# Fitting a minibinder to a YCII-related domain-containing protein

The surface covered on this YCII-related domain-containing protein centres on a helix that presents hydrophobic side chains alongside charged ones. A largely polar loop leads into that helix, and nearby a short strand runs into a second loop. A 75-residue minibinder lies across this patch.

Target sequence: MANEFMLYIRNAGDAKANLSADEHLKFIKQCEVYIEQLKSKGKLIAAQPLLREGCIITKNDNTWNTSLVDPTKEIQVGYYHIQADSVDEAIEIAKQNPEFAFVPTASIEVRPVKTKEAQTNFVYPK

Starting binder sequence: MSYFEPYKSASDAYDAAMMLRFALKAEGYDMDGSDLEKDLIAAGHYFAKYLQNPGDREALREYRAAERRFERGLQ

Predicted complex (target, then binder):
Amino acid sequence: MANEFMLYIRNAGDAKANLSADEHLKFIKQCEVYIEQLKSKGKLIAAQPLLREGCIITKNDNTWNTSLVDPTKEIQVGYYHIQADSVDEAIEIAKQNPEFAFVPTASIEVRPVKTKEAQTNFVYPK
Amino acid sequence: MSYFEPYKSASDAYDAAMMLRFALKAEGYDMDGSDLEKDLIAAGHYFAKYLQNPGDREALREYRAAERRFERGLQ
Repeated sequence: MANEFMLYIRNAGDAKANLSADEHLKFIKQCEVYIEQLKSKGKLIAAQPLLREGCIITKNDNTWNTSLVDPTKEIQVGYYHIQADSVDEAIEIAKQNPEFAFVPTASIEVRPVKTKEAQTNFVYPK
Repeated sequence: MSYFEPYKSASDAYDAAMMLRFALKAEGYDMDGSDLEKDLIAAGHYFAKYLQNPGDREALREYRAAERRFERGLQ
């Protein structure tokens, strides 16, 4: 049975500002390799970058509040939805992500995906 | 219509360059050492630098030059 994980890529607002154009190209080519290796092993379900913008919606005592995502803070900037045999494998996949080599503020949140409830064997639809 | 100017942050400009490079490779363009690749990457890089410091007039000038070369190379 395959396990699934979300990798939430996060960084702060000036993430790549100090890179040269050659370093930016190197980052892009390493991302290409990383993605192709995951695809070739059947481990990539989906991946997308996110814009450095958005809204946060909250409700407080029947009042809706909308605030803007703060682009200067550490925010999620992308995700990978992967298959891995264990959380340890998912962590190793995360460590190989090129963001760490190029972005000093990078972090990756590794989250197991609930594809089946252990107590009932209910399988969440995809 | 500009490939970069809708974006408001440096990281979005970098992502735009990356995603466009992937799309052009998928369409059969030579994006491995070509002038098209060079000009795309330069455009994204200098637009990102301009977004980080709007007073950086050299970055804006370099962006516009690279973007013009890139557009010409897409023919």

Nothing here comes from experiment: the structures and the effects on binding are all computed predictions.

At the start, the binder's first helix sets M18, R21 and F22 against target I28, while binder Y7 and D12 reach target L51 in the second loop. The binder's second helix rests E37 and I41 on target L25. Each mutant is made from the current lead, the best design so far, and compared with it.

## 1. R21Y

Swapping R21 for tyrosine in the binder's first helix gives a large predicted gain. The arginine forms a salt bridge with target E32, but also lies against the positively charged target K29. Tyrosine keeps only the packing on target I28, and binder D32 now pairs with K29. Relieving the repulsion plausibly outweighs the lost bridge. This mutant becomes the current lead.

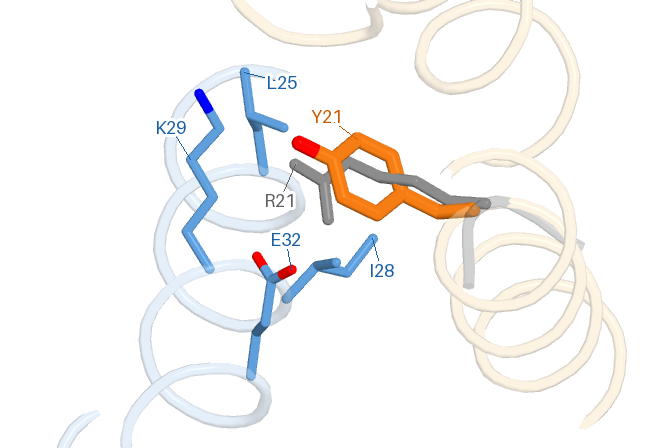
R21Y, with the old side chain in gray, the new one in orange, and target L25, I28, K29 and E32 in blue. These views use one predicted model apiece and draw its polar contacts as dashes; the description keeps to bonds found in a majority of the models.

## 2. E37R

E37R, in the second helix, is strongly disfavored by the calculation. Both side chains lie on target L25, but the glutamate's salt bridge with target K29 gives way to neighbouring positive charges, and binder I41 loses its own hold on L25. The charge reversal probably contributes to the loss, and E37 stays.

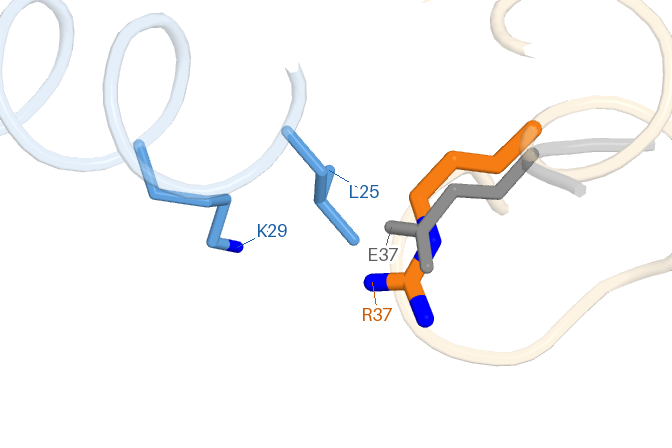
E37R beside target L25 and K29.

## 3. F22N

With F22N in the first helix, predicted binding is sharply reduced. The phenylalanine ring spreads over I28, C31, E32 and I35 of the target helix, whereas asparagine only grazes E32. A small polar side chain seems unable to cover this mostly hydrophobic patch, and the swap is dropped.

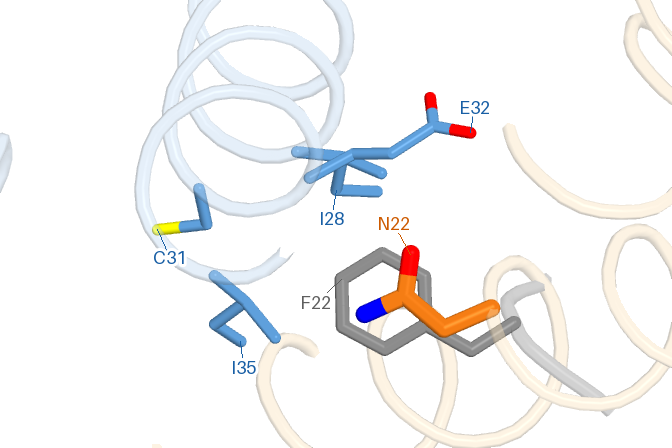
F22N with target I28, C31, E32 and I35.

## 4. M1Q and S11E

Together, M1Q at the N-terminus and S11E in the first helix are expected to help. Binder position 1 has no lasting contact with the target in either form. Serine 11 hydrogen-bonds to target D14; glutamate keeps the bond made through its backbone and reaches further, forming salt bridges with target K16 and R52, hydrogen-bonding to N11 and touching V77.

These pairings are the likelier source of the gain, despite the nearby acidic target residues D14 and E99, but neither swap is tested alone. Both enter the current lead.

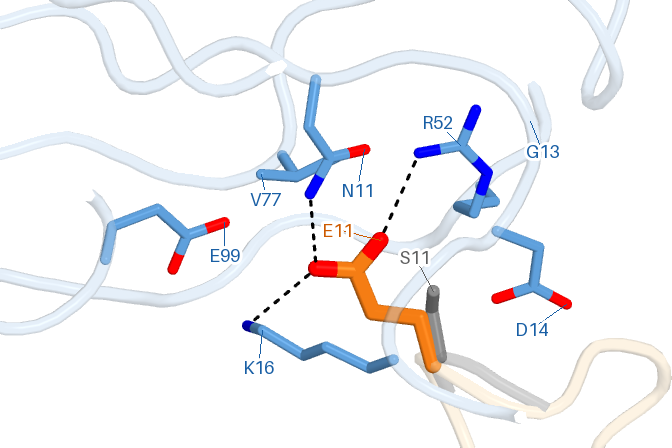
S11E among target N11, D14, K16, R52, V77 and E99.

## 5. D12I

The first-helix mutant D12I is far less likely to bind, by the model. Aspartate sits against target L51 and hydrogen-bonds to the backbone of target R52, which an isoleucine side chain cannot do. That bond may be an anchor, though the mutant cannot be placed reliably enough to read its contacts. D12 is retained.

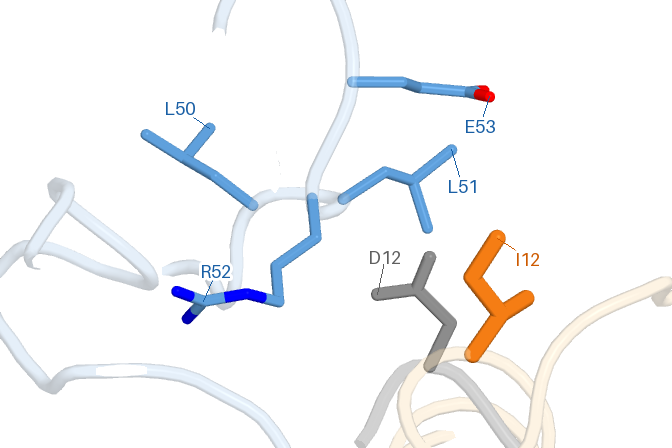
D12I at the target loop of L50, L51, R52 and E53.

## 6. A10Y and M19F

A10Y and M19F, both in the first helix, bring a large predicted loss. Tyrosine adds contacts with target G13 and K16, while phenylalanine rests on target P49 as methionine does. Meanwhile binder E11 loses its backbone bond to target D14 and its contact with V77, and binder S9 leaves target R52. The extra bulk may displace this end of the helix, but either swap could be responsible. Neither is kept.

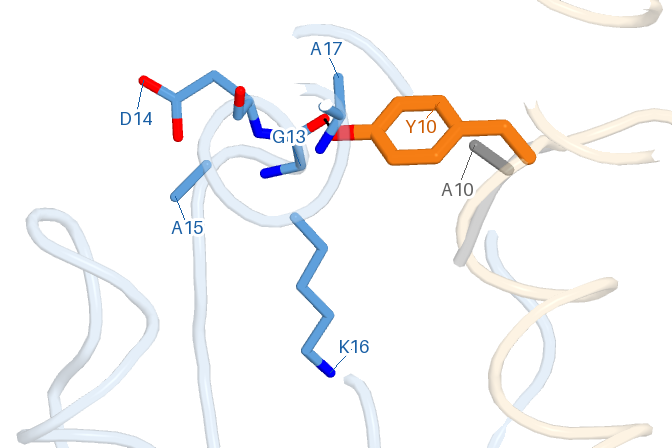
A10Y along the target loop from G13 to A17.

## 7. D15Y and D32Y

Predicted binding is reduced when D15Y in the first helix is combined with D32Y in the loop after it. Binder Y15 extends from target P49 to K16 and F27 and hydrogen-bonds to E99, although binder M19 comes off P49. Binder Y32 leans on target K29 but cannot replace the aspartate's salt bridge, which is one possible cost. The current lead stands.

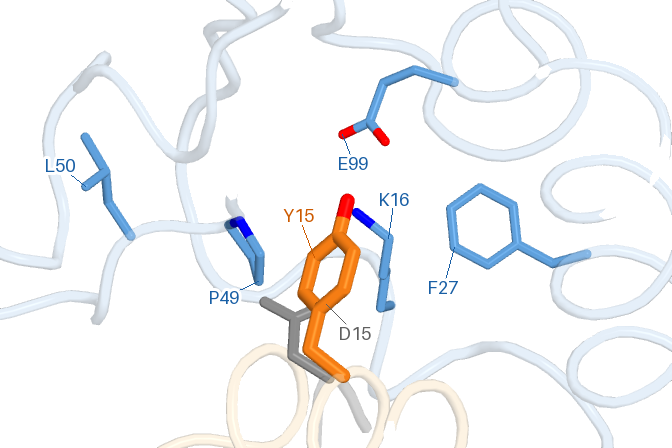
D15Y in the double mutant, with target K16, F27, P49 and E99.

## 8. D15Y

On its own, D15Y leaves predicted binding essentially unchanged. The ring again meets target K16, F27 and P49, and binder Y14 picks up target L19, but binder E11 stops packing against target R52. The wider contact brings no net benefit and the swap is not adopted. By comparison, the previous mutant's loss probably comes from D32Y, alone or through the combination.

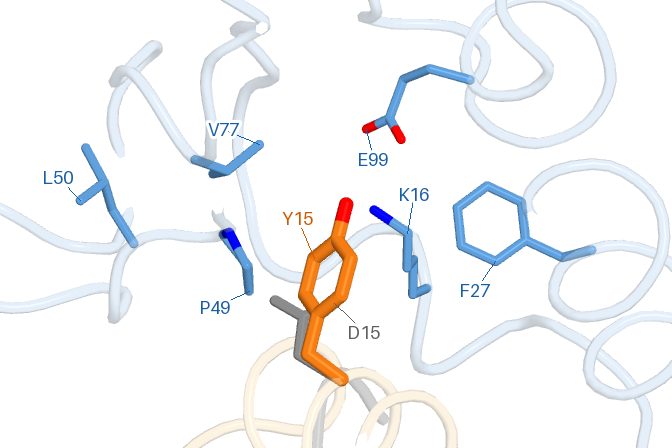
D15Y alone, with target K16, F27, P49, L50, V77 and E99.

## 9. A10E and Y21F

The calculation is about neutral on A10E with Y21F, both in the first helix. Binder E10 lies against target D14, giving up alanine's backbone bond to it and the contact with target A17; binder E11 also loses its bond to D14. Phenylalanine 21 keeps target I28 and adds K29. Unless the swaps offset each other, the tyrosine hydroxyl looks dispensable. The current lead keeps A10 and Y21.

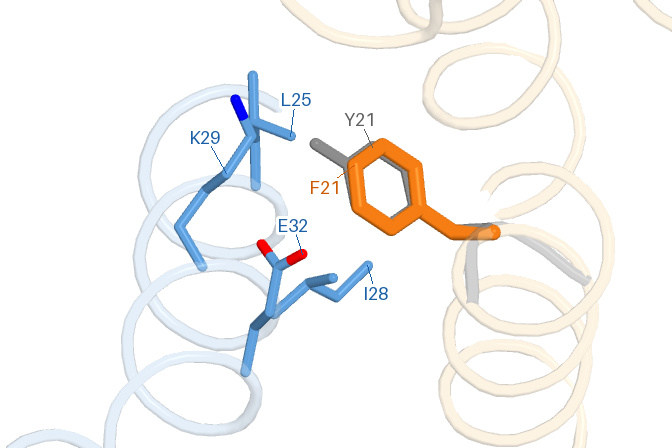
Y21F facing target L25, I28, K29 and E32.

## 10. E11W and D15E

The first-helix pair E11W and D15E is expected to hurt. Tryptophan covers target N11, R52, V77, E99 and V103, but forfeits the salt bridges to K16 and R52 and the hydrogen bonds to N11 and D14. Binder E15 only brushes target P49. Bulk may be a poor substitute for polar pairing at position 11, though D15E could share the blame. Both are discarded.

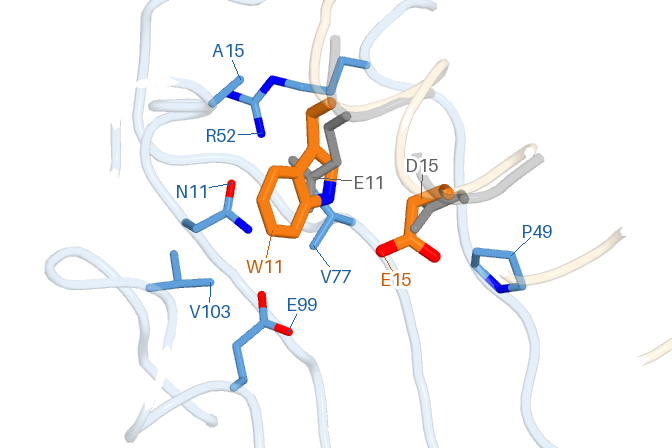
E11W and D15E with target N11, P49, R52, V77, E99 and V103.

## 11. E37D

Shortening the second-helix glutamate with E37D produces a large predicted loss. Aspartate still touches target L25 and pairs with K29, and binder Y21 and I41 even gain contacts. Further away, binder S9 parts from target R52, and binder A10 from target D14 and A17. The local contacts do not explain the result; perhaps the shorter reach shifts the whole binder. Glutamate remains.

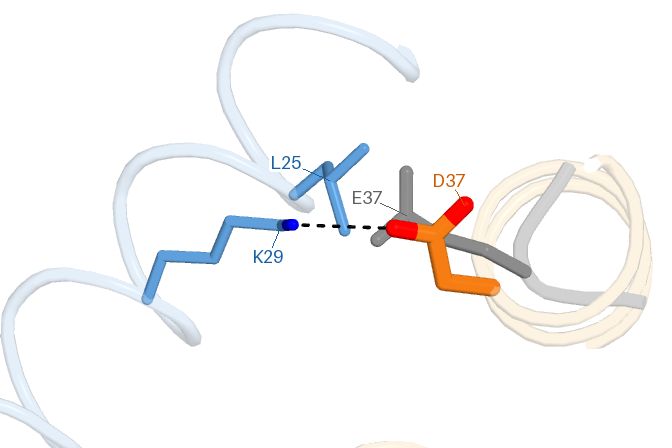
E37D next to target L25 and K29.

## 12. Y14H

Y14H, in the first helix, makes little difference to predicted binding. Histidine lies against target K16, H24 and F27 just as tyrosine does, without the hydrogen bond to the H24 backbone. Elsewhere, packing on target R52 thins while binder F22 gains contact with target I28. The smaller ring appears to serve about equally well, and the current lead is unaltered.

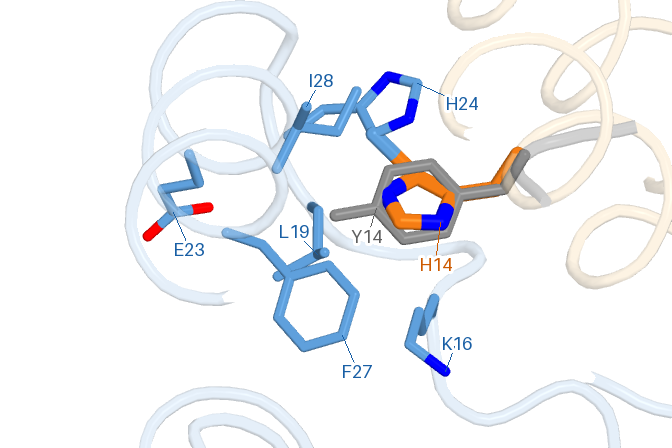
Y14H with target K16, L19, H24 and F27.

## 13. Y7I

The calculation disfavors Y7I, in the binder's N-terminal loop. Tyrosine rests on target L51, whereas isoleucine finds no stable partner. Hydrophobic character alone is apparently insufficient here, perhaps because the shorter, branched side chain lacks the ring's reach. Y7 stays.

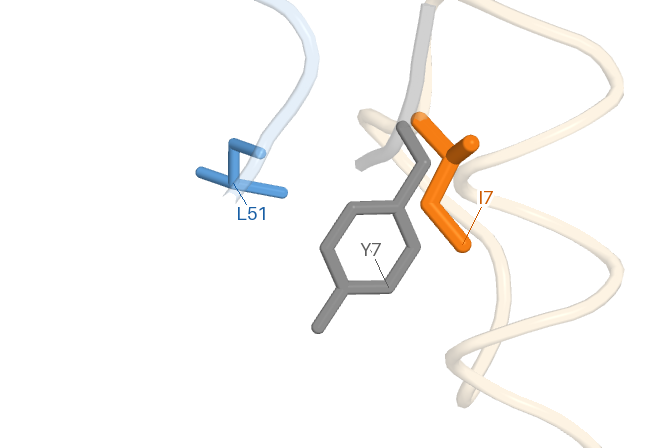
Y7I and target L51.

## 14. Y14K and G44A

Predicted binding is improved by Y14K in the first helix together with G44A in the second. Lysine gives up target F27 but stays against K16 and H24, and hydrogen-bonds to the backbone of target K16 and L19. Its flexible chain and amino group are well suited to exposed loop carbonyls.

Alanine 44 makes only a glancing contact with target H24, where glycine has no steady one, but it may also stabilize the binder's helix. The contributions cannot be separated, and both swaps join the current lead.

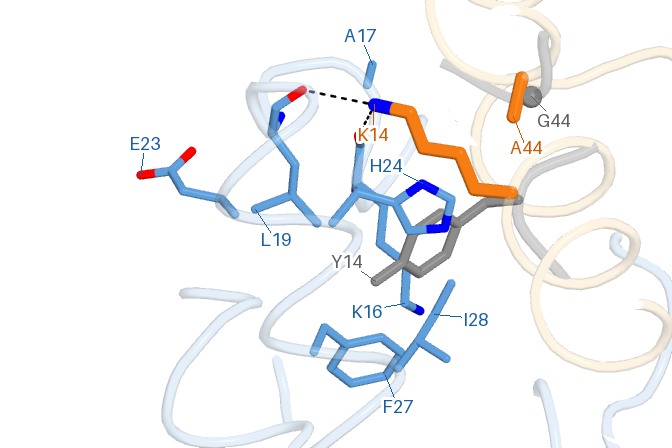
Y14K and G44A with target K16, A17, L19, H24 and F27.

## 15. E11R and D32E

Carrying E11R in the first helix and D32E in the following loop, the binder is much less likely to bind, by the model. Arginine pairs with target D14, but abandons the salt bridges to target K16 and R52 and puts a positive charge near R52. The lengthened binder residue 32 loses its bridge to target K29. Either disruption could matter, and neither swap is carried forward.

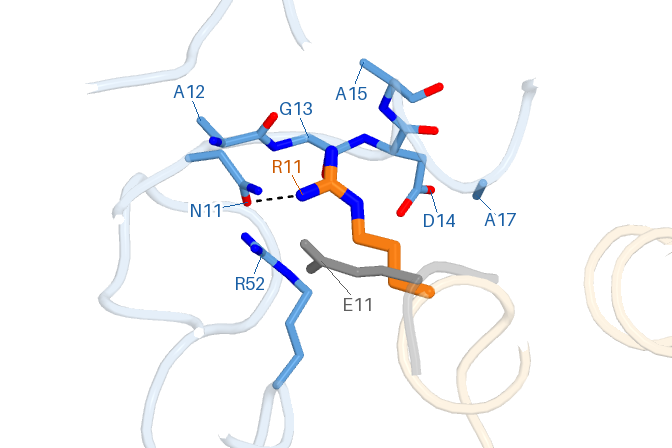
E11R among target N11, G13, D14, A17 and R52.

## 16. A17D

A17D, in the binder's first helix, is expected to hurt badly. Alanine scarcely reaches target H24, while aspartate hydrogen-bonds to it; binder E11 also moves off target A15 and V77 onto R52. The new bond may not repay the cost of stripping water from a carboxylate at the interface. The alanine is kept.

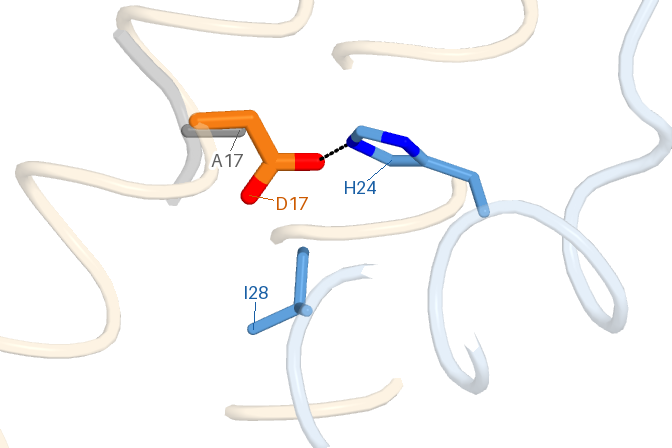
Binder swap A17D near target H24 and I28.

## 17. D12Q and I41M

Combining D12Q in the first helix with I41M in the second greatly reduces predicted binding. Glutamine loses the packing on target L51 and R52 and the bond to the R52 backbone, and binder Y7 lets go of L51 too. Methionine stays on target L25, trading A21 for H24 and I28. Given the D12I result, position 12 is the stronger suspect, although I41M is never tested alone. Both are dropped.

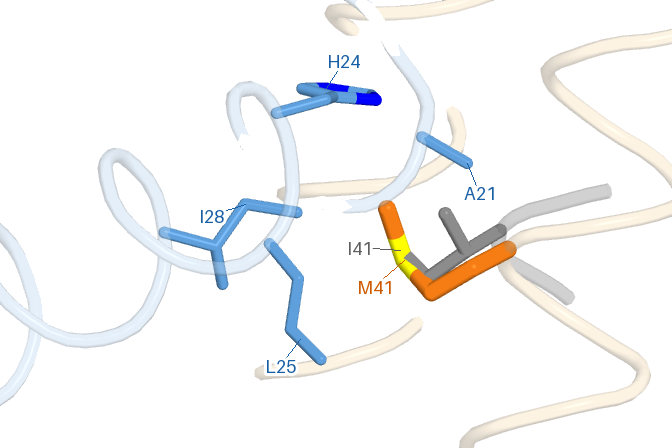
I41M against target A21, H24, L25 and I28.

## 18. F22Y

The first-helix swap F22Y yields neither a clear predicted gain nor a loss. Tyrosine stays on target I28 and E32 and hydrogen-bonds to their backbone, but no longer contacts target C31 and I35. Polar bonding seems roughly to balance the lost hydrophobic packing. The current lead retains F22.

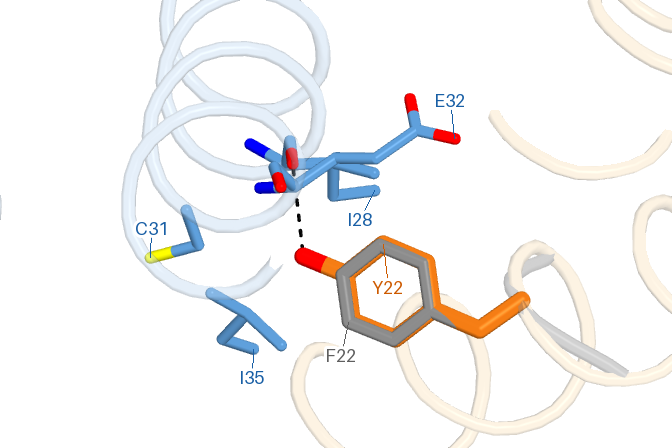
F22Y beside target I28, C31, E32 and I35.

## 19. A10F and E37K

A10F in the first helix plus E37K in the second is heavily disfavored by the calculation. In the current lead, binder A10 sits at target D14 and A17, and binder E37 pairs with target K29. The mutant's placement is too uncertain to assign new contacts. Bulk at 10 and positive charge at 37 both echo earlier losses, but their shares are unknown, and neither is kept.

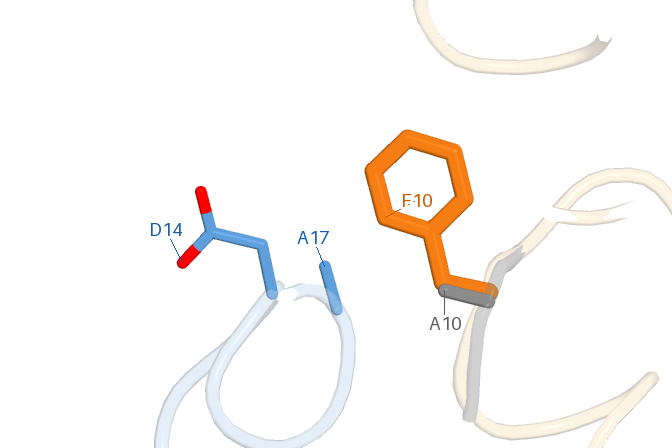
A10F with target D14 and A17.

## The resulting design

The best design overall is mutant 14, which carries M1Q, S11E, Y14K, R21Y and G44A. Its interface is modelled with confidence, and its predicted binding is much improved over the start.

Final binder sequence: QSYFEPYKSAEDAKDAAMMLYFALKAEGYDMDGSDLEKDLIAAAHYFAKYLQNPGDREALREYRAAERRFERGLQ

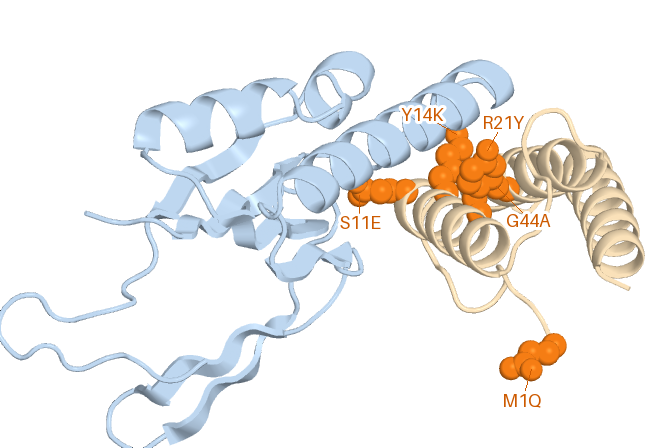
The whole final complex, with the target in pale blue, the binder in pale orange, and side chains that differ from the start as orange spheres.

## What this target wants from a binder

Along the target helix, the predictions favor hydrophobic cover around I28, supplied by binder M18 and aromatic rings at 21 and 22. Phenylalanine or tyrosine appears acceptable at either ring position. Around target K29 they favor acidic partners, specifically binder D32 and E37. Length seems to count as well as charge, most clearly at 37.

At the target loops, the favored binder has tyrosine at 7 on target L51, aspartate at 12 bonded to the target R52 backbone, and glutamate at 11 between target K16 and R52. Binder position 14 accepts tyrosine or histidine, while lysine there is preferred in combination with alanine at 44. The support for binder E11, K14 and A44 comes only from paired swaps.

The predictions argue against positive charge beside target K29, a small polar residue at binder position 22, aspartate at binder position 17, and replacing binder D12. Large rings at binder position 10 are also suspect, though seen only in double mutants. Added contacts often bring no predicted gain on this surface, so a new side chain is best judged by whether its charge and reach fit without disturbing its neighbours.